Side-chain swaps in a minibinder against biphenyl 2,3-dioxygenase

The starting design was a 66-residue minibinder that laid its first two helices across a patch of strands and loops on biphenyl 2,3-dioxygenase from Actinomycetota. All structures and binding effects described here were computed, and none was measured.

Target sequence: MASPVKFAHVVLKTSQYTEMVAWWKDFLQGEARHENDFITFISYDDEHHRIAIANIPDLDDNNPKARGVEHFAFTYASLEDLFGQFERMKAKGVHPYWTINHGMTLSAYYRDPDGNQVETQVDSLSMEEADAFMAGPLFAANPIGINVDFDALVARYKAGATFAEVTDYATAGQ

Starting binder sequence: STEIRARFLRELAHFLREYVKNAAGAEFAIKVWKQELERAGGNPQLRAIINEQLRYFRRRLAEFRQ

Folding the sequences together gives this model.
């Protein structure tokens, strides 16, 4: 029996094709590897596409009460990359609706033009540390996390705070 | 590469066949495949895939108009 070796891609259907393609290319800093009037295949790494946007003109509006996908998540390699993404989007007037320290990740959540929820994050703990955190009393008391102010964290980081200080769960929210 | 482009065309075929429900959709699909045929240039592997899809959607269009 074998497991998958990677999560290859997701296909999003939309009736806002032009806007959705533009948003996802910019958001991921990705490249349209192939595109036509029906579908655009976007990649940002060595996979030939990670997100595809399909142009379907008669779709219902997004319904947050419907069963399905809650959100998509993308991990950035560093705080520099995560905060760079945050500041780049902010300069365009695009703001996360939720910024939070989950304990094992520092995360910012966005909505795309169709209202799909998109998480950007860095891993703040090793695998061993994350296992200990999830088995521990802080997670038992609060399995969601602590809301944080990304503007304040960016300022602290630029002023010389370390990765460990910025991502520290014990002092999150302070 | 030709193999990567062929994979994209096969995914395109899957989605267009799934979502085309009427004559207007079939006309749209034919337009899309004509764009892909132009993009393929003289590449015989890509052209074979595309011409098969054009035959399929032209038949579907005729069926929808009956």
């Amino acid at each position: 029996m074998a497991s998958p070796v990677k999560f290859a891609h997701v296909v999003l259907k939309t009736s806002q094709y032009t806007e959705m393609v533009a948003w996802w290319k910019d958001f991921l800093q990705g490249e349209a590897r192939h595109e036509n009037d029906f579908i655009t295949f976007i990649s940002y790494d060595d996979e030939h596409h990670r997100i595809a946007i399909a142009n379907i003109p008669d779709l219902d509006d997004n319904n947050p009460k419907a069963r399905g996908v809650e959100h998509f998540a993308f991990t950035y390699a560093s705080l520099e990359d995560l905060f760079g993404q945050f500041e780049r989007m902010k300069a365009k007037g695009v703001h996360p609706y939720w910024t939070i320290n989950h304990g094992m990740t520092l995360s910012a959540y966005y909505r795309d033009p169709d209202g799909n929820q998109v998480e950007t994050q860095v891993d703040s703990l090793s695998m061993e540390e994350a296992d200990a955190f999830m088995a521990g009393p802080l997670f038992a008391a609060n399995p969601i996390g602590i809301n944080v102010d990304f503007d304040a964290l960016v300022a602290r980081y630029k002023a010389g705070a370390t990765f460990a200080e910025v991502t520290d769960y014990a002092t999150a929210g302070q | 590469s030709t193999e990567i482009r062929a994979r994209f065309l096969r995914e395109l075929a899957h989605f267009l066949r799934e979502y085309v429900k009427n004559a207007a959709g079939a006309e749209f699909a034919i337009k899309v495949w004509k764009q892909e045929l132009e993009r393929a240039g003289g590449n015989p592997q890509l052209r074979a895939i595309i011409n098969e899809q054009l035959r399929y959607f032209r038949r579907r269009l005729a069926e929808f108009r009956q």

On the binder's first helix, Ile4, Arg7, Phe8 and Glu11 gathered near the target's His48 and His49, while Leu12, Phe15 and Leu16 lay against target Phe38 and Tyr19 reached target Ile56. The second helix followed the target from His34 to Phe38, mixing nonpolar contacts with hydrogen bonds and a salt bridge. Each variant was made from, and compared with, the best design so far, called the template.

The E11M swap was predicted to be neutral with respect to affinity for the target. Binder Glu11 had hydrogen-bonded to target His49, whereas methionine leaned on target Phe41, and binder Arg7 also lost its hydrogen bond to target His48. New nonpolar contact may have offset the polar losses. The template stayed as it was.

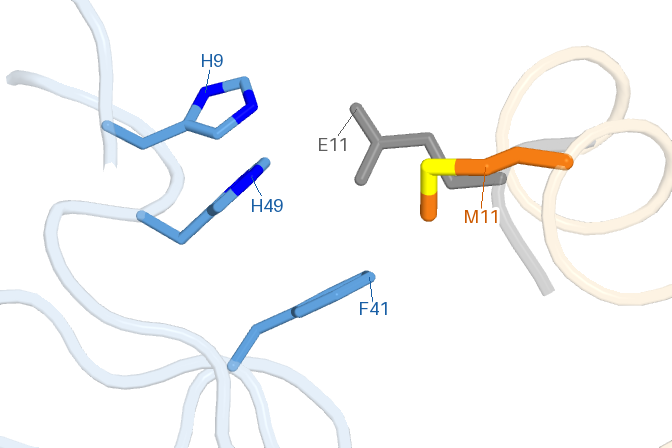
E11M beside target His9, Phe41 and His49, with the old side chain in gray, the new one in orange and target residues in blue. Throughout, dashed lines are the polar contacts of just the one model drawn; the description keeps to bonds found in a majority of the models.

When R5M was introduced into the template, predicted binding improved. Arg5, early in the binder's first helix, had made no lasting contact, but methionine settled against target His34. Covering that ring with a flexible, nonpolar chain plausibly outweighed losses elsewhere, including the hydrogen bond from binder Arg7. This variant became the template.

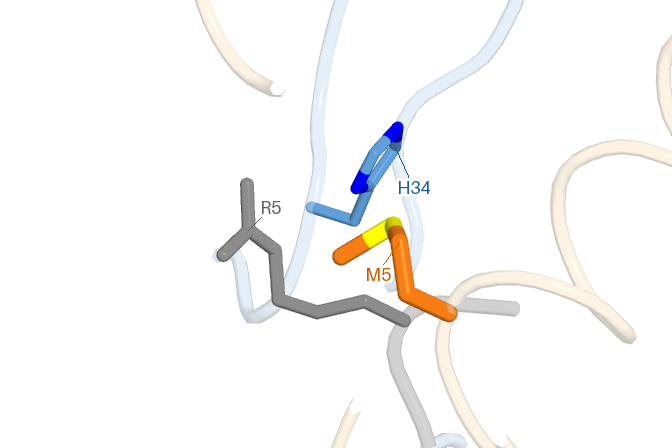
R5M beside target His34.

With R7K, the target was expected to be held about equally tightly. Binder Arg7 had no steady partner in this template, and lysine rested against target His48. The swap preserved the positive charge, and the added contact apparently counted for little. Arginine was retained.

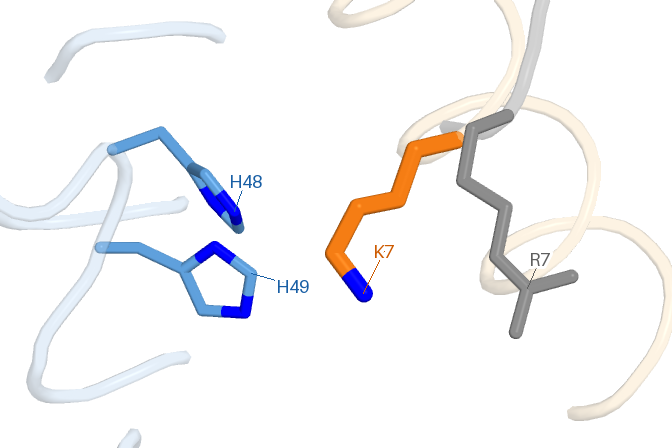
R7K with target His48 and His49.

With L16M in place, the target was predicted to be engaged better than by the template. Both side chains reached from the first helix to target Phe38, and neighboring binder Phe15 gained contact with target Ala54. Unbranched methionine may have fitted around the Phe38 ring more easily than leucine. The swap was carried forward.

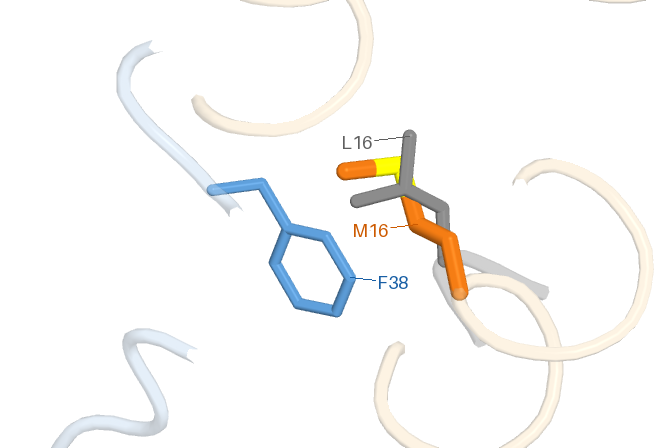
L16M next to target Phe38.

The F8G swap reduced predicted affinity for the target. Binder Phe8 had no steady contact in the model of this particular template, so its own contacts did not explain the drop. Glycine only grazed target Phe41, however, and binder Met5 came away from target His34. Lacking a side chain, glycine may have loosened the helix or left that methionine unsupported. The swap was set aside.

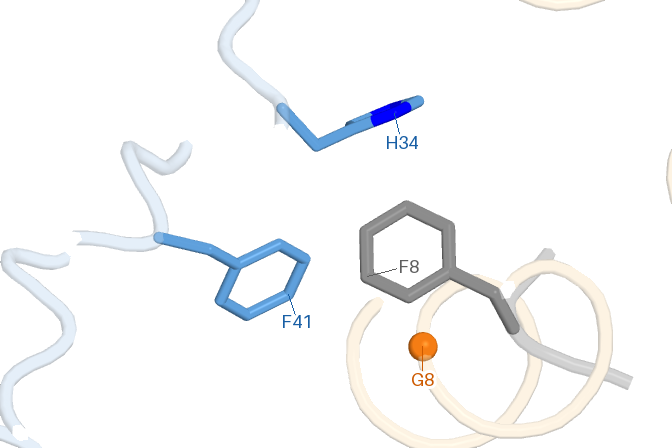
F8G with target His34 and Phe41.

When V32N was introduced, computed binding declined sharply. Val32, on the binder's second helix, had nestled against target Asn36, Asp37 and Phe38. Asparagine instead hydrogen-bonded to the backbone of the latter two, while binder Lys31 lost its salt bridge to Asp37 and binder Gln35 also let go of that residue. A polar group must shed water to enter an interface, and the new bonds, even with gains along the first helix, probably could not repay that cost and the lost packing. Valine stayed.

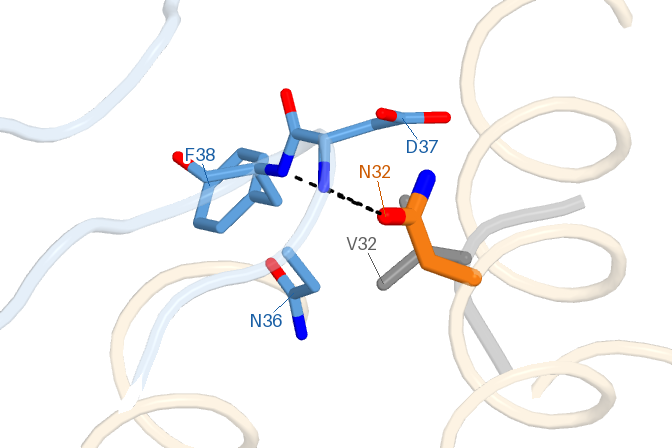
V32N beside target Asn36, Asp37 and Phe38.

With L12Q, the target was expected to be held more tightly. Binder Leu12 had lain against target Phe38 and Ile39, and glutamine kept both contacts while adding a hydrogen bond to target Asn36. Among other shifts, binder Arg39 gained a hydrogen bond to target His34 and binder Lys31 lost its salt bridge. The likely difference from V32N was that this amide added a bond without giving up the original packing. This variant became the template.

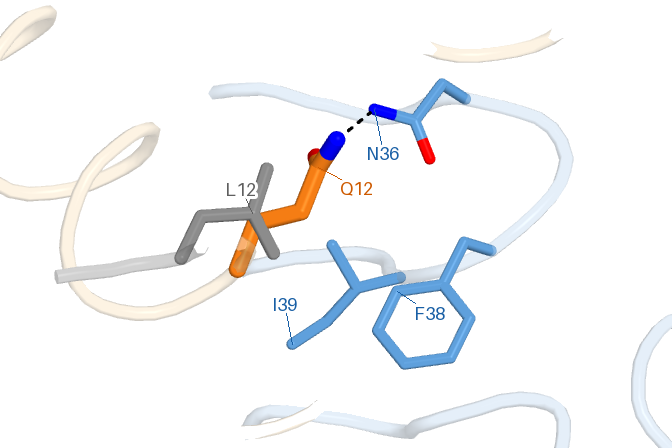
L12Q among target Asn36, Phe38 and Ile39.

With Y19M in place, the modelled target was engaged less well than by the template. Tyr19, toward the end of the binder's first helix, had spanned target Lys13 and Ile56, but methionine reached only Ile56. A broad aromatic ring can lie along a lysine's hydrocarbon stem, which may explain its advantage here. Tyrosine was kept.

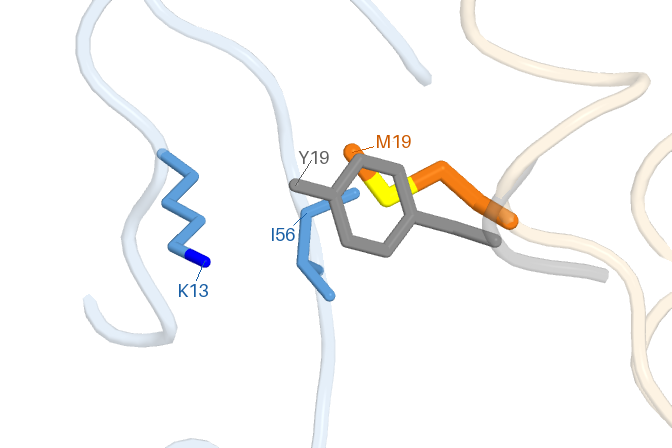
Y19M with target Lys13 and Ile56.

The F8I swap lowered computed affinity for the target. In the current template, binder Phe8 sat among target Arg33, His34, Phe41, His48 and His49. Isoleucine no longer reached Arg33 or His49, suggesting that nonpolar character was not enough without the ring's size and flat shape. The template was unchanged.

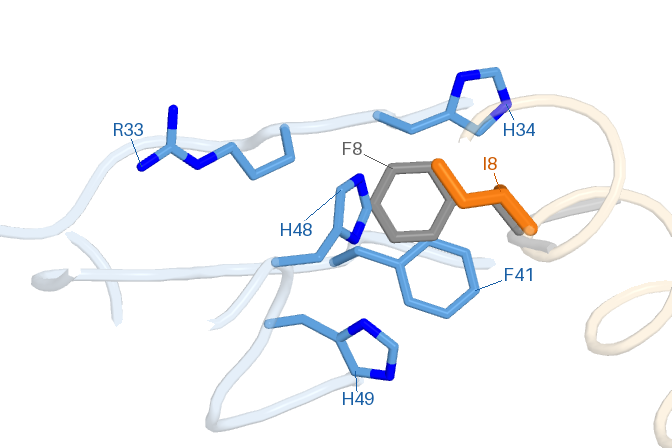
F8I among target Arg33, His34, Phe41, His48 and His49.

When F8K was introduced into the template, predicted binding fell steeply. Of the ring's target partners, lysine kept only Phe41 and His48, and binder Phe15 slipped off target Ile39. Besides filling the site poorly, lysine probably paid for bringing a positive charge into a partly enclosed space near target Arg33. It was not kept.

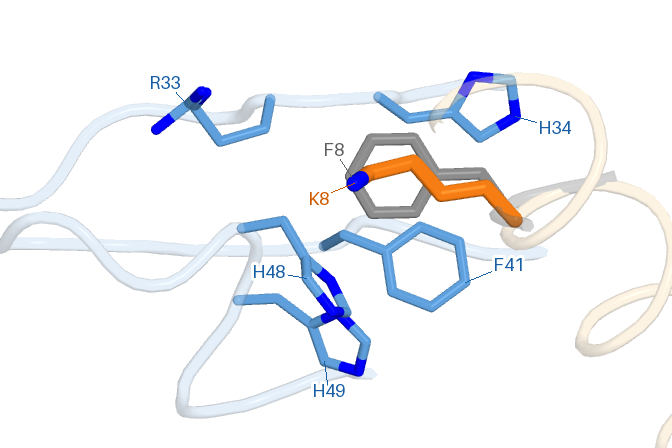
F8K with target Arg33, His34, Phe41, His48 and His49.

With F8N, the target was expected to be held more weakly. The short, polar asparagine touched only target His34 and Phe41. Binder Gln12 gained a hydrogen bond to His34, but binder Met5 lost its contact there, and binder Glu36 and Arg39 their hydrogen bonds. Phenylalanine, which was retained, may therefore have helped to position its neighbors as well as fill its own site.

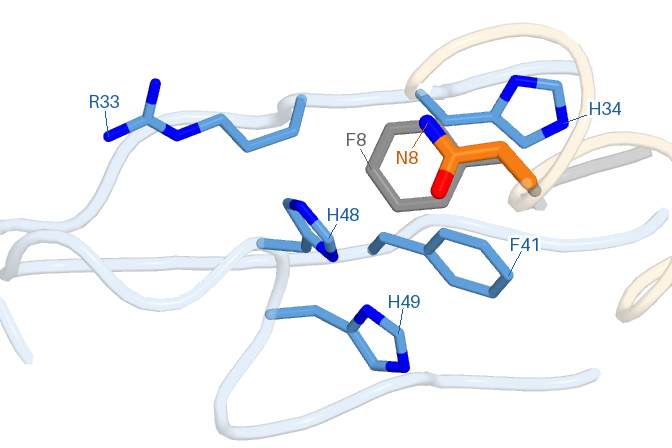
F8N beside target Arg33, His34, Phe41, His48 and His49.

With F28L in place, predicted engagement of the target was worse than with the template. Phe28, on the binder's second helix, had covered target Asp37 and Phe38, whereas leucine found no lasting partner. The smaller side chain seemingly could not bridge the gap to that loop, and the swap was dropped.

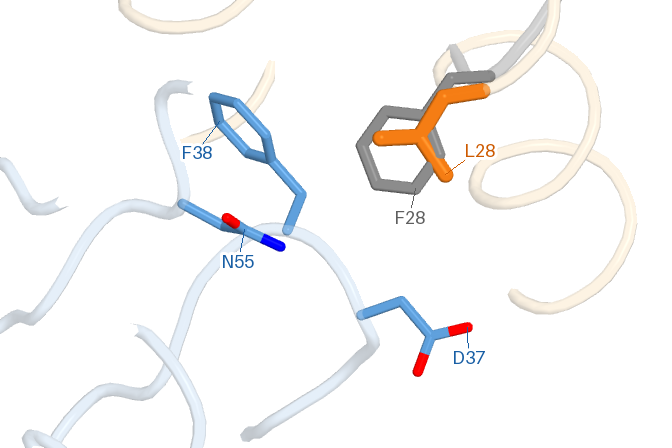
F28L with target Asp37, Phe38 and Asn55.

The E11Q swap reduced predicted affinity for the target. Binder Glu11 by now both lay against target Phe41 and hydrogen-bonded to target His49, and glutamine kept only the Phe41 contact. Methionine had lost the same bond without penalty, perhaps because it offered a better nonpolar surface, or because the Phe41 contact was a gain in that earlier template. Glutamate stayed.

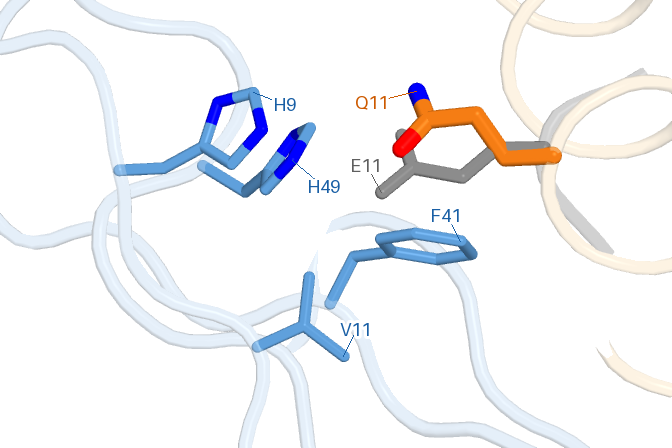
E11Q beside target His9, Val11, Phe41 and His49.

When F15I was introduced, computed binding to the target improved. Binder Phe15 had touched target Val11, Phe38 and Ile39, and isoleucine kept Val11 and Phe38 without adding a partner. The contacts did not explain the gain, although a more compact side chain might have sat more comfortably between the two proteins. This variant became the template.

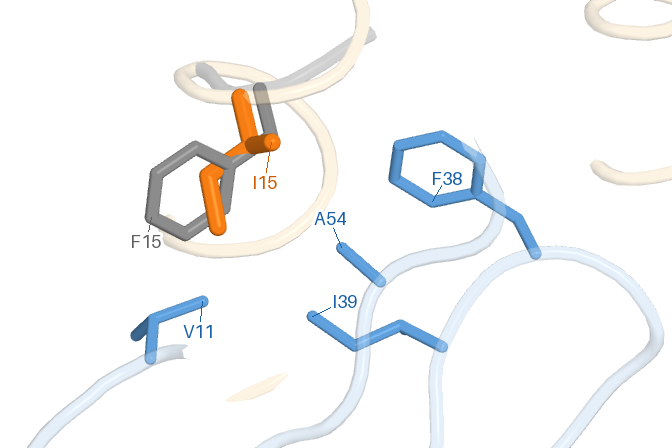
F15I among target Val11, Phe38, Ile39 and Ala54.

With V32M, the target was expected to be held more weakly. Binder Val32 had rested against target Asn36 and Phe38, and methionine exchanged both for Asp37. Taken with V32N, this suggested that the position needed a side chain both compact and nonpolar. Valine was retained.

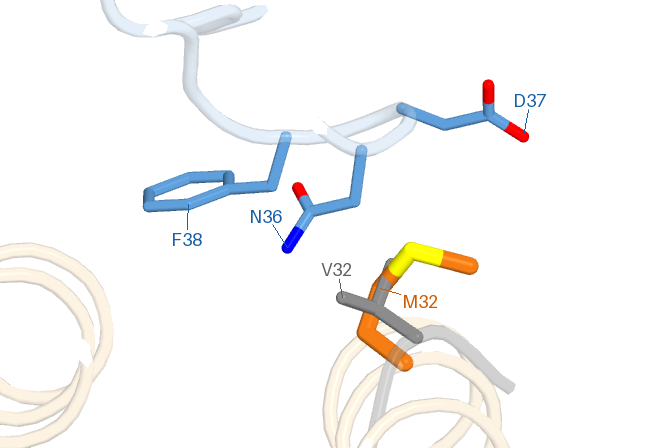
V32M with target Asn36, Asp37 and Phe38.

With R7A in place, the target was predicted to be engaged about as well as by the template. Binder Arg7 had hydrogen-bonded to target His48 in this model, while alanine made no steady contact. That bond had come and gone between templates and probably contributed little, in keeping with the R7K result. The template stood.

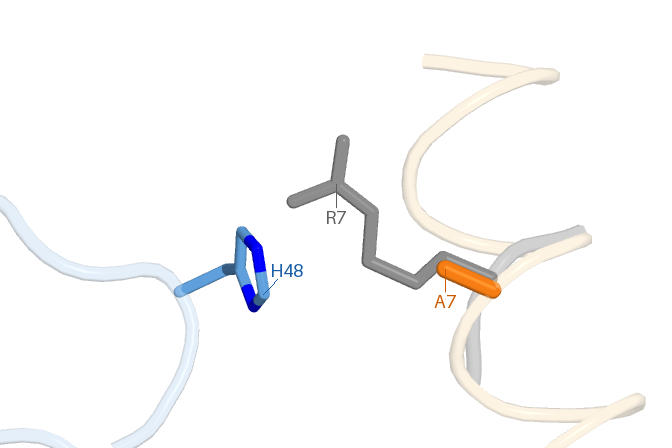
R7A next to target His48.

The Q35H swap was essentially neutral for predicted affinity. Gln35, on the binder's second helix, had only brushed target Asp37, and histidine made similarly faint contact with target Asn36. Neither seemed involved enough to matter, and glutamine was kept.

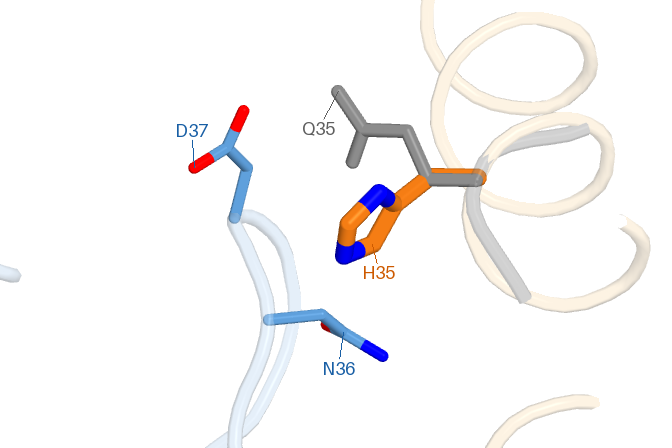
Q35H beside target Asn36 and Asp37.

The best design overall carried R5M+L12Q+F15I+L16M. It was predicted to bind far better than the start, and its interface was modelled with confidence.

Final binder sequence: STEIMARFLREQAHIMREYVKNAAGAEFAIKVWKQELERAGGNPQLRAIINEQLRYFRRRLAEFRQ

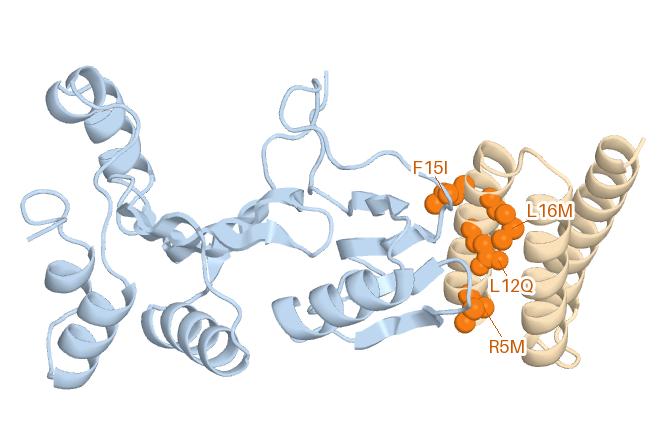
The final complex, with the target in pale blue, the binder in pale orange and side chains that differ from the start as orange spheres.

Against this target, the predictions favored a binder that surrounded the loop residue Phe38 with well-fitted side chains: isoleucine at binder position 15, flexible methionine at 16, an aromatic ring at 28 and compact valine at 32. Glutamine at 12 joined that packing while hydrogen-bonding to target Asn36. Around the target's histidines and Phe41, they favored phenylalanine at binder position 8, methionine at 5 and glutamate at 11, where methionine was also tolerated in the starting design. Binder Tyr19 covered target Lys13 and Ile56. Binder Glu36 and Arg39 supplied hydrogen bonds around target His34 but were never varied, and positions 7 and 35 were indifferent to the swaps tried.

The predictions weighed most heavily against lysine at binder position 8 and asparagine at 32. They also disfavored removing the rings at 8, 19 or 28, lengthening the side chain at 32, and placing glutamine at 11. Within this interface, a new hydrogen bond appeared useful when the side chain making it also preserved the packing.